Designing a minibinder against the thioesterase YigI

A lone glutamate stands out in our binding site, the only acidic residue on a surface of largely hydrophobic strands, bordered by prolines and an arginine-bearing loop. The site belongs to YigI, a medium/long-chain acyl-CoA thioesterase from Chromobacteriaceae, and the binder is a helical design of 73 residues. Every structure here is predicted, and every binding outcome is inferred from those structures rather than measured.

Here is the target: MEKPPLLLETVAQAVKVLQESPFAAIWSYQVVEVRPGSVTLALPAQPQFYRPGGIIQGGCLMTLADTAFWLAAMTELGVDAPIVTLEMKTNFLRAAQADVYCRADVMKSGRRVTYGTATISDKAGQVLSHHTLTYLAP

And here is the starting binder: SNEEEGDRASKFKRVFNVVKANVQAVKPGVEAHQIAEFIADTPAYDKIVAAKTDGEFEALEEETVVDTLKEFS

Computed backbone of the complex, before any changes:
């Protein structure tokens, strides 16, 4: 009999997951909120994230979106769920020039496929980029 | 294990990407997550995971394109 998965439920759990993930740990993500099906992360602006022109590199936003949605999926699938990204679609809508905040939401969690969105905004709530994500899970 | 999960994911991604490209060329309103879910929730999934040769993958890709187009017709 298989034990139920340990779901991601709290900010403290999300912080631990980020710290223990070798790739995620190299980023200075702050966990703002964890709810069933939803996680919000902040990425404080740092010099290494900028490209010429004072704009945060688009790859930083894509990585932030994927990480936030990965955590959001764990709220439904469990902290140990072996998740693989199948597709991310990104629309860069406005230049990101300071701290950014990413809210990820699970829209559907099926048997093997989890789908949802990540929206990146500035401090004032202006949307900077929008992402859809599709994961393959066990 | 990570190796088994990576192998499963690579096989699925291979078929999924071919099917997505062909289905969306004909039916551009069908989204990636719809295609992924269809493939993953049908017997195609187990065939994909079991496949080993390029010939097997090519046959599965062809069959799955047809089945996916029928599903979203």
């Amino acid at each position: 009999m298989e034990k139920p998965p340990l779901l991601l439920e709290t900010v403290a759990q999300a912080v631990k997951v980020l710290q223990e993930s070798p790739f995620a740990a190299i980023w200075s993500y702050q966990v703002v909120e964890v709810r069933p099906g939803s996680v919000t992360l902040a990425l404080p602006a740092q010099p290494q994230f900028y490209r010429p022109g004072g704009i945060i590199q688009g790859g930083c936003l894509m990585t932030l979106a994927d990480t936030a949605f990965w955590l959001a999926a764990m709220t439904e699938l469990g902290v140990d769920a072996p998740i693989v990204t199948l597709e991310m679609k990104t629309n860069f809508l406005r230049a990101a020039q300071a701290d950014v905040y990413c809210r990820a939401d699970v829209m559907k969690s099926g048997r093997r496929v989890t789908y949802g969105t990540a929206t990146i905004s500035d401090k004032a709530g202006q949307v900077l980029s929008h992402h859809t994500l599709t994961y393959l899970a066990p | 294990s990570n190796e088994e999960e990576g192998d499963r994911a690579s096989k699925f991604k291979r078929v999924f990407n071919v099917v997505k490209a062909n289905v969306q060329a004909v039916k551009p309103g069908v989204e990636a997550h719809q295609i992924a879910e269809f493939i993953a929730d049908t017997p195609a999934y187990d065939k994909i995971v079991a496949a080993k040769t390029d010939g097997e993958f090519e046959a599965l890709e062809e069959e799955t394109v047809v089945d996916t187009l029928k599903e979203f017709s």

The binder's first helix lays E5, A9, F12, K13 and F16 across target P82, V84, L86 and L136, while its K20 forms a salt bridge with that glutamate, E87. From the second helix, H33 meets target Y115 and T134, A36 rests on V113, and E37 pairs with K108. Binder A40 and Y45 both lean on target R112. We compare each variant with the reference, the best design so far.

1. We begin with R8→M + F16→M + D41→Y, and predicted affinity falls sharply. In the reference, binder F16 lies against target L86, while R8 and D41 only graze the target's loops. The variant cannot be placed reliably, so we have no new contacts to read. Losing the ring over L86 is a plausible cause, but any of the substitutions could contribute.

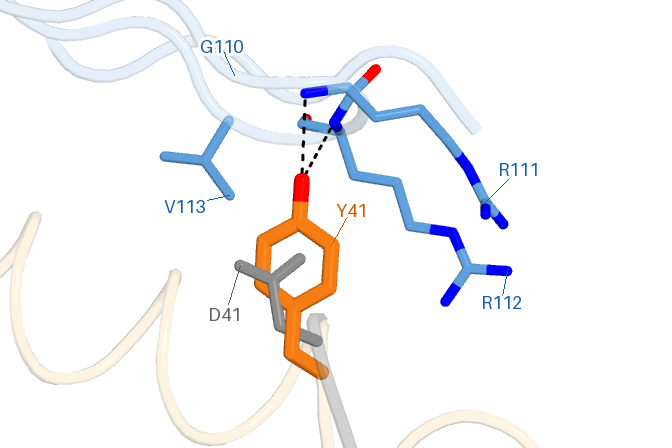
Binder D41→Y, with the old side chain gray, the new one orange, and target G110, R111, R112 and V113 blue. Throughout, dashed lines are the polar contacts of just the one model drawn; the text counts only contacts that most of the models share.

2. With F12→T + Y45→L + D46→L, the design is expected to be a much weaker binder. F12 in the first helix covers target L86 and L136; in the third, Y45 rests on target R112 and D46 makes no lasting contact. Again no dependable pose emerges. Replacing both aromatic rings with smaller side chains probably removes useful packing, though their effects cannot be separated.

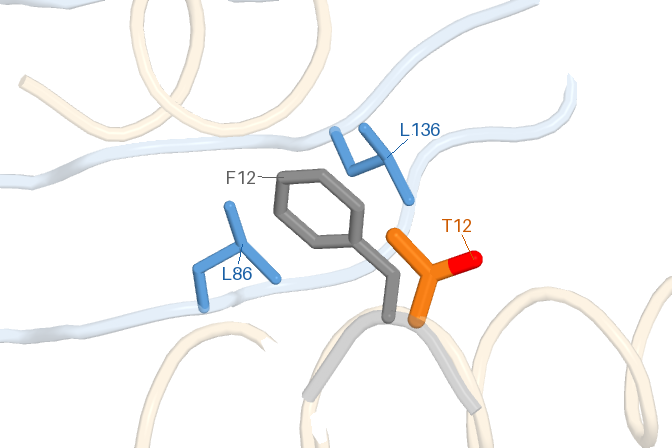
Binder F12→T beside target L86 and L136, with the variant laid onto the earlier design's pose.

3. Next comes K20→R + D41→F, and the modelled interaction gets weaker. Arginine keeps the salt bridge to target E87, while F41 finds no steady partner. Binder R8 and A9 gain contact with target P138, but F16 leaves L86 and A40 loses its backbone hydrogen bond to R112. Those losses may outweigh the gains.

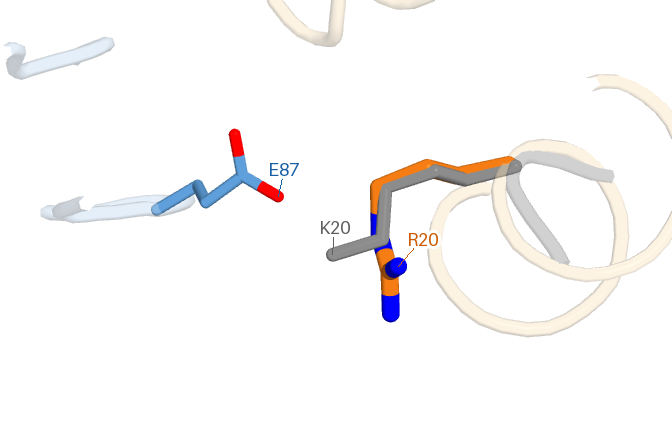
Binder K20→R beside target E87.

4. For K13→N alone, the predicted effect is negative. This first-helix lysine hydrogen-bonds to the backbone of target T85 and lies along L86, whereas asparagine hardly reaches either. Length probably matters: lysine offers a hydrocarbon stem for packing as well as a polar tip.

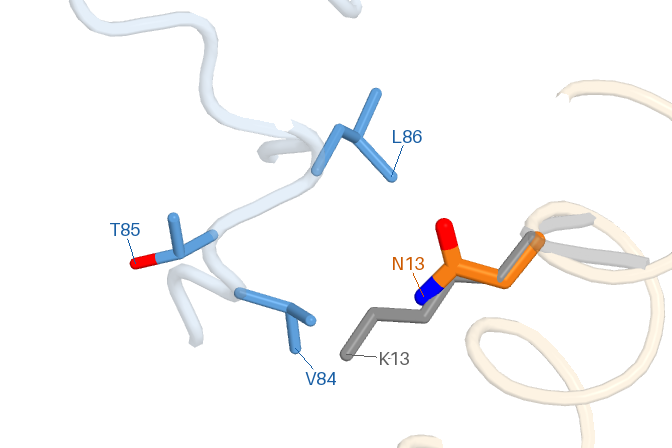
Binder K13→N near target V84, T85 and L86.

5. Now take D41→E: predicted affinity rises, and this becomes the reference. At the end of the second helix, aspartate brushes target R111 and R112, and glutamate just as lightly brushes G110 and R111. Elsewhere, binder R8 and A9 settle against target P138, with R8 hydrogen-bonding to its backbone. A longer acid may suit the basic loop, but variant 3 gains the same P138 contacts, so the explanation is incomplete.

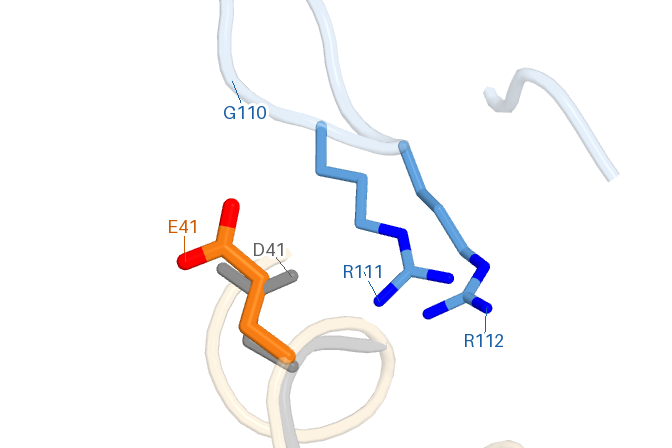
Binder D41→E beside target G110, R111 and R112.

6. Y45→P makes the modelled interaction far weaker. In the reference, this tyrosine rests on target R112 and P138; with proline, the binder has no reliable placement. Proline removes the broad ring and lacks a backbone amide hydrogen, so it may both cost packing and disturb the third helix.

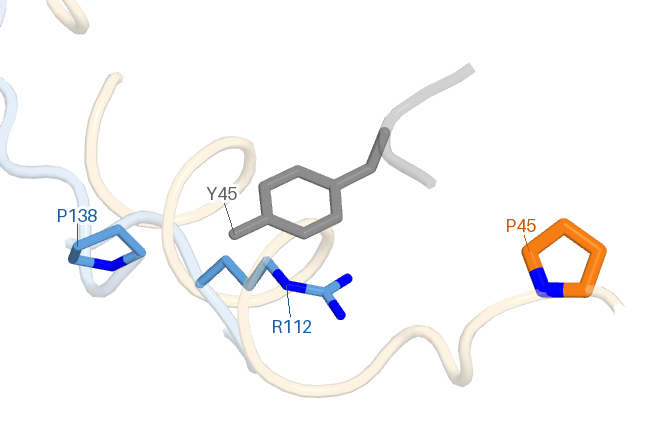
Binder Y45→P near target R112 and P138, with the variant superimposed on the earlier design's pose.

7. With E5→F + G6→A, the predicted effect is positive, and both substitutions are carried forward. Binder E5 meets only target P82, but phenylalanine spreads across P82, I83, V84, L136, A137 and P138, a nonpolar patch well suited to a ring. Binder R8 and A9 meanwhile let go of P138. The ring is the likelier contributor, although A6, which has no steady target contact, could stabilize the first helix.

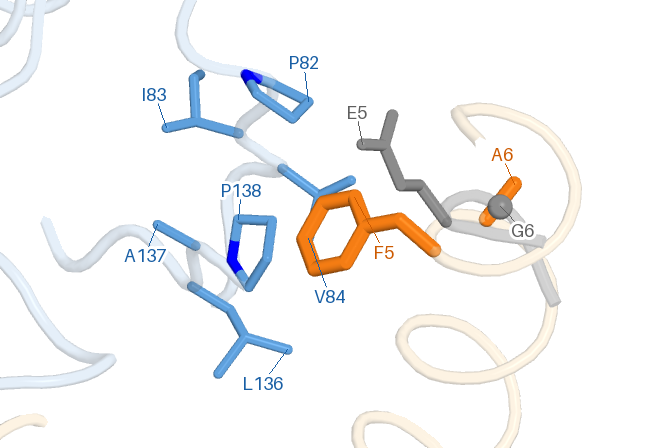
Binder E5→F + G6→A at the patch formed by target P82, I83, V84, L136, A137 and P138.

8. K20→M + E41→D leaves predicted affinity about level, so the reference stays. Methionine lies against target E87 but gives up the salt bridge. Binder E41, which in this reference rests on target R111 and hydrogen-bonds to the backbone of R111 and R112, becomes an aspartate that only skims them. Perhaps these polar contacts add little in competition with water, or perhaps the substitutions offset each other.

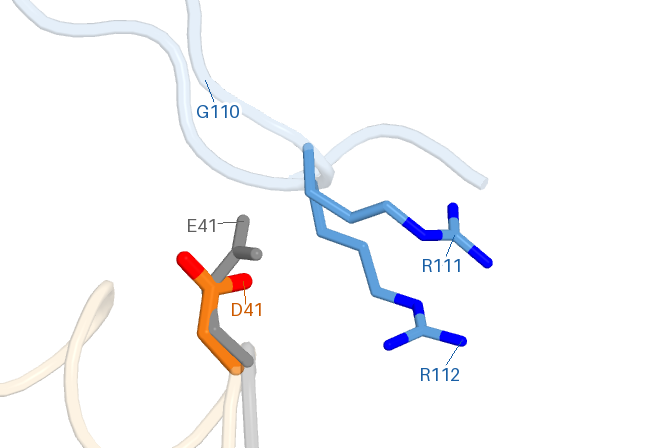
Binder E41→D beside target G110, R111 and R112.

9. The variant R8→A + E41→D + T42→S is expected to be a stronger binder, and it becomes the reference with all three substitutions. Binder positions 8 and 42 have no steady target contact before or after, and D41 surrenders the hydrogen bonds to target R111 and R112. The contacts do not explain this gain. Alanine might favor the first helix, or serine ease the binder's loop, but neither is tested alone.

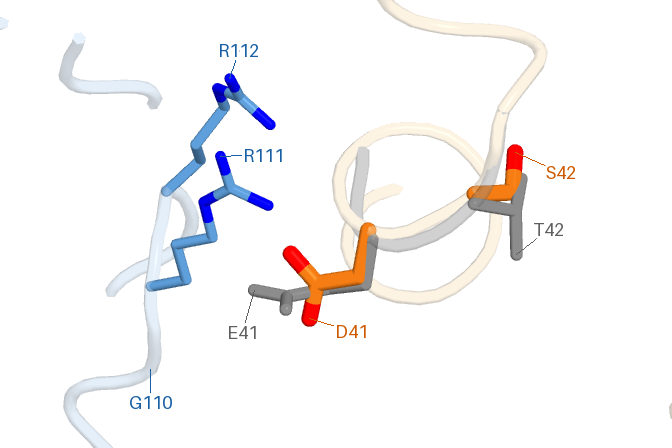
Binder E41→D + T42→S near target G110, R111 and R112.

10. On making F5→L + K20→N + A32→F, we see predicted affinity fall steeply. Leucine retains only P82 and P138 of the target's nonpolar patch, and asparagine loses the bridge to E87. F32 reaches target L86, E87 and T134, yet binder F16 comes off L86 and A36 off V113. The bulky ring may prop the second helix away just as the first loses its grip.

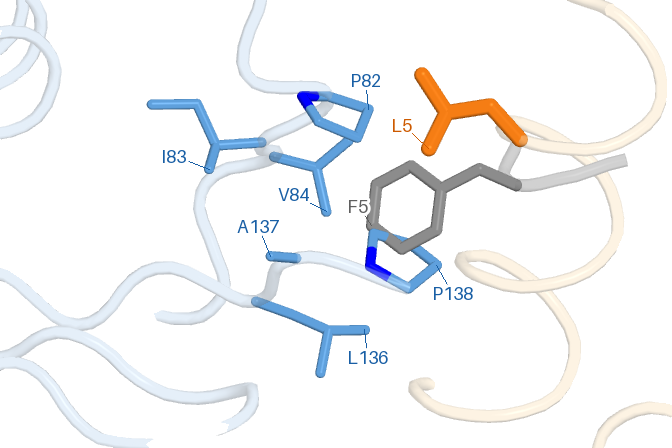
Binder F5→L against target P82, I83, V84, L136, A137 and P138.

11. F5→R + A36→S has a strongly negative predicted effect. Arginine holds only target P82, and serine makes glancing contact where alanine sat on V113. Binder A9, F16 and A32 also lose their packing against target V84, L86 and E87, respectively. Both substitutions bring polar groups to nonpolar surface, which probably loosens the wider interface.

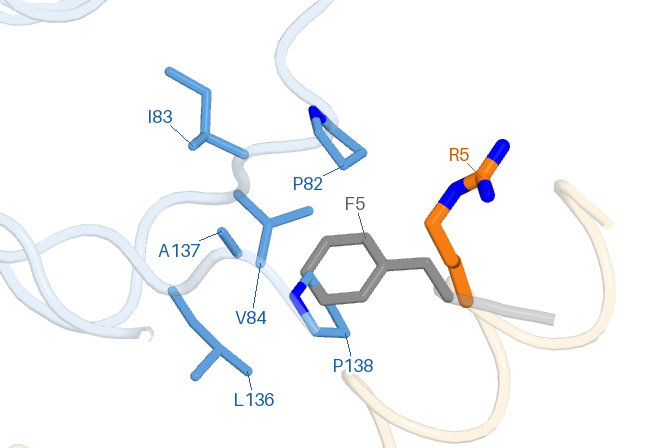
Binder F5→R against target P82, I83, V84, L136, A137 and P138.

12. With E31→S, the modelled interaction gets weaker. This glutamate, in the loop before the second helix, only grazes target Y115, and serine has no lasting contact. Farther away, binder F5 loses target L136 and A137 and F16 loses L86, although Y45 gains P138. The local change explains little; the loop may help position the helices.

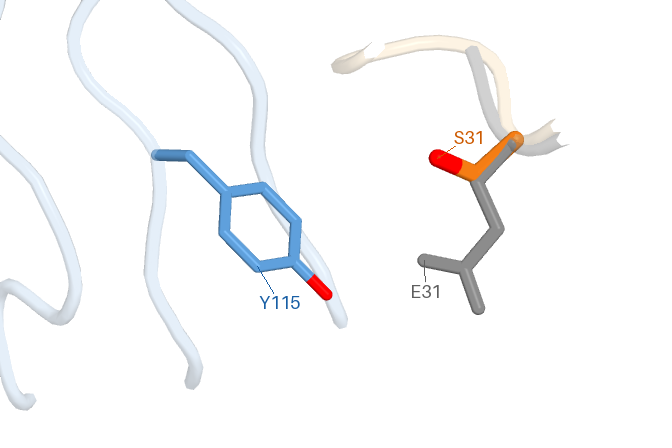
Binder E31→S beside target Y115.

13. Consider K13→Q + H33→Y + A40→F, which is expected to be a far weaker binder. Glutamine scarcely touches target V84 and L86, where lysine packed, and Y33 keeps Y115 but trades T134 for K108. F40 spreads over target R112, V113, L136 and P138, without the backbone hydrogen bond that alanine made to R112. Binder F5 loses L136 and A137, and A9 loses V84, so the new ring may compete with the first helix for space.

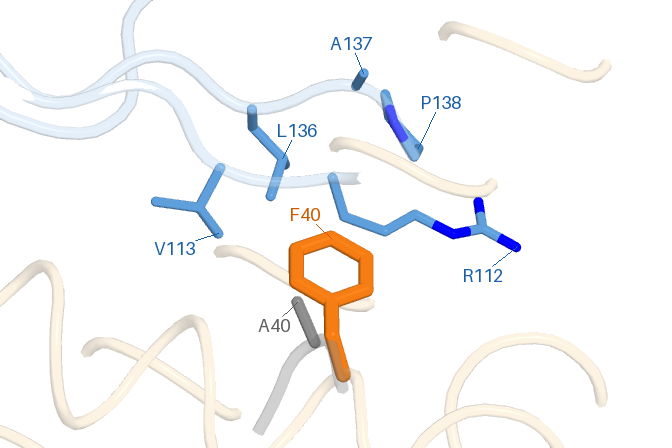
Binder A40→F among target R112, V113, L136, A137 and P138.

14. After F5→Y + F16→H + E37→L, predicted affinity falls a long way. Tyrosine keeps only target P82 and P138, histidine leaves L86, and L37 still lies on K108 and V113 but cannot form the salt bridge. Binder K13, A32 and A40 lose packing too, despite new contacts from D41 and Y45. With hydrophobic cover and charge pairing disturbed together, no single substitution takes the blame.

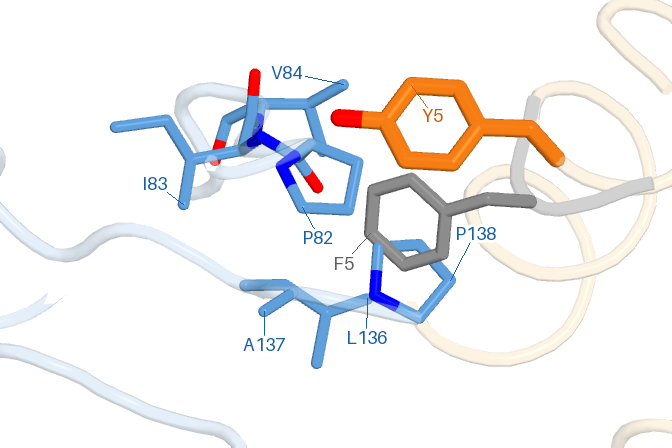
Binder F5→Y against target P82, I83, V84, L136, A137 and P138.

15. A36→S on its own has a negative predicted effect. Alanine in the second helix sits on target V113, whereas serine merely brushes L86, V113 and T134, and other contacts hold. A hydroxyl probably fits this largely nonpolar spot less well than a methyl group. The predicted loss is larger in variant 11, suggesting that F5→R adds its own cost there.

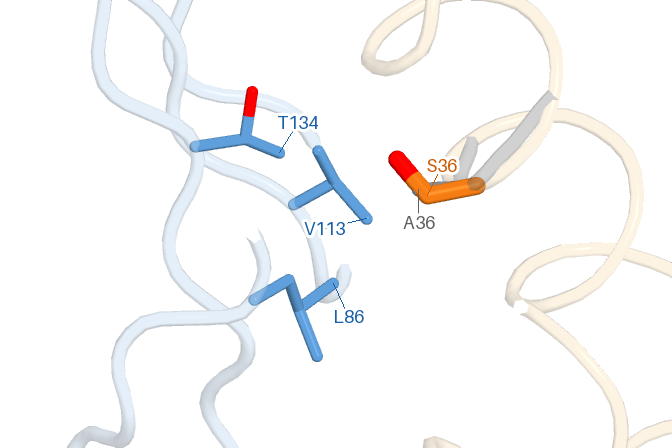
Binder A36→S near target L86, V113 and T134.

16. With F5→Y + E31→Y, the modelled interaction gets much weaker. Y31 loses the light touch on target Y115, and binder F16 slips off L86. As in variant 14, Y5 retains only target P82 and P138. The patch may have no good place for the added hydroxyl, but variant 12 shows that position 31 can matter too.

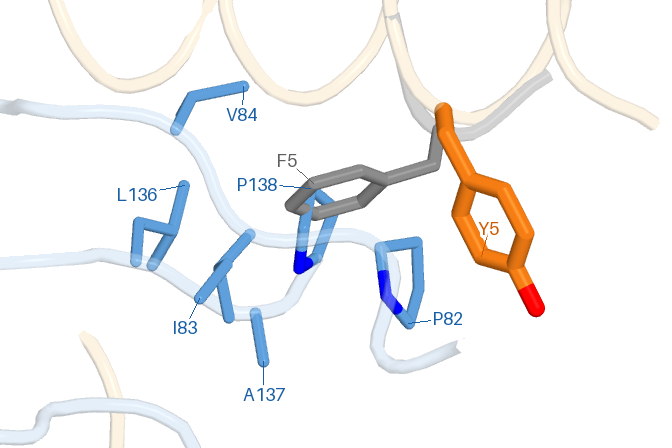
Binder F5→Y beside target P82, I83, V84, L136, A137 and P138.

The best design overall is variant 9, which differs from the start by E5→F + G6→A + R8→A + T42→S, position 41 having returned to aspartate. Its interface is confidently modelled, and it is expected to be a much stronger binder than the starting design.

Here is its sequence: SNEEFADAASKFKRVFNVVKANVQAVKPGVEAHQIAEFIADSPAYDKIVAAKTDGEFEALEEETVVDTLKEFS

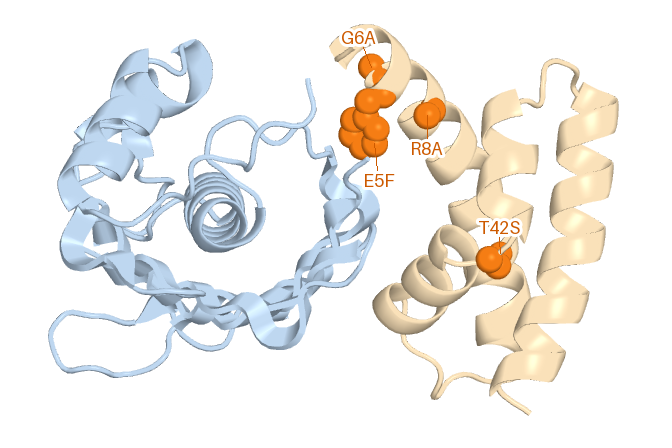
The whole final complex, with the target pale blue, the binder pale orange, and side chains that differ from the start as orange spheres.

So what does this target want? The predictions favor a hydrophobic face on the binder's first helix: phenylalanine at 5 on the patch between target P82 and P138, A9 on V84, F12 and F16 over L86, and a long lysine at 13. On the second helix they favor alanine at 36 against target V113, probably small residues at 32 and 40, and H33 against Y115 and T134. Binder Y45 covers target R112, and E31 is worth keeping despite its faint contact. Binder K20 and E37 complement target E87 and K108, although the K20 bridge may be dispensable.

The predictions disfavor asparagine at 13, serine at 31 or 36, and proline at 45. Less directly, since these changes come only in combinations, they argue against leucine, arginine or tyrosine at 5, replacing F12 or F16, and bulky rings at 32 or 40.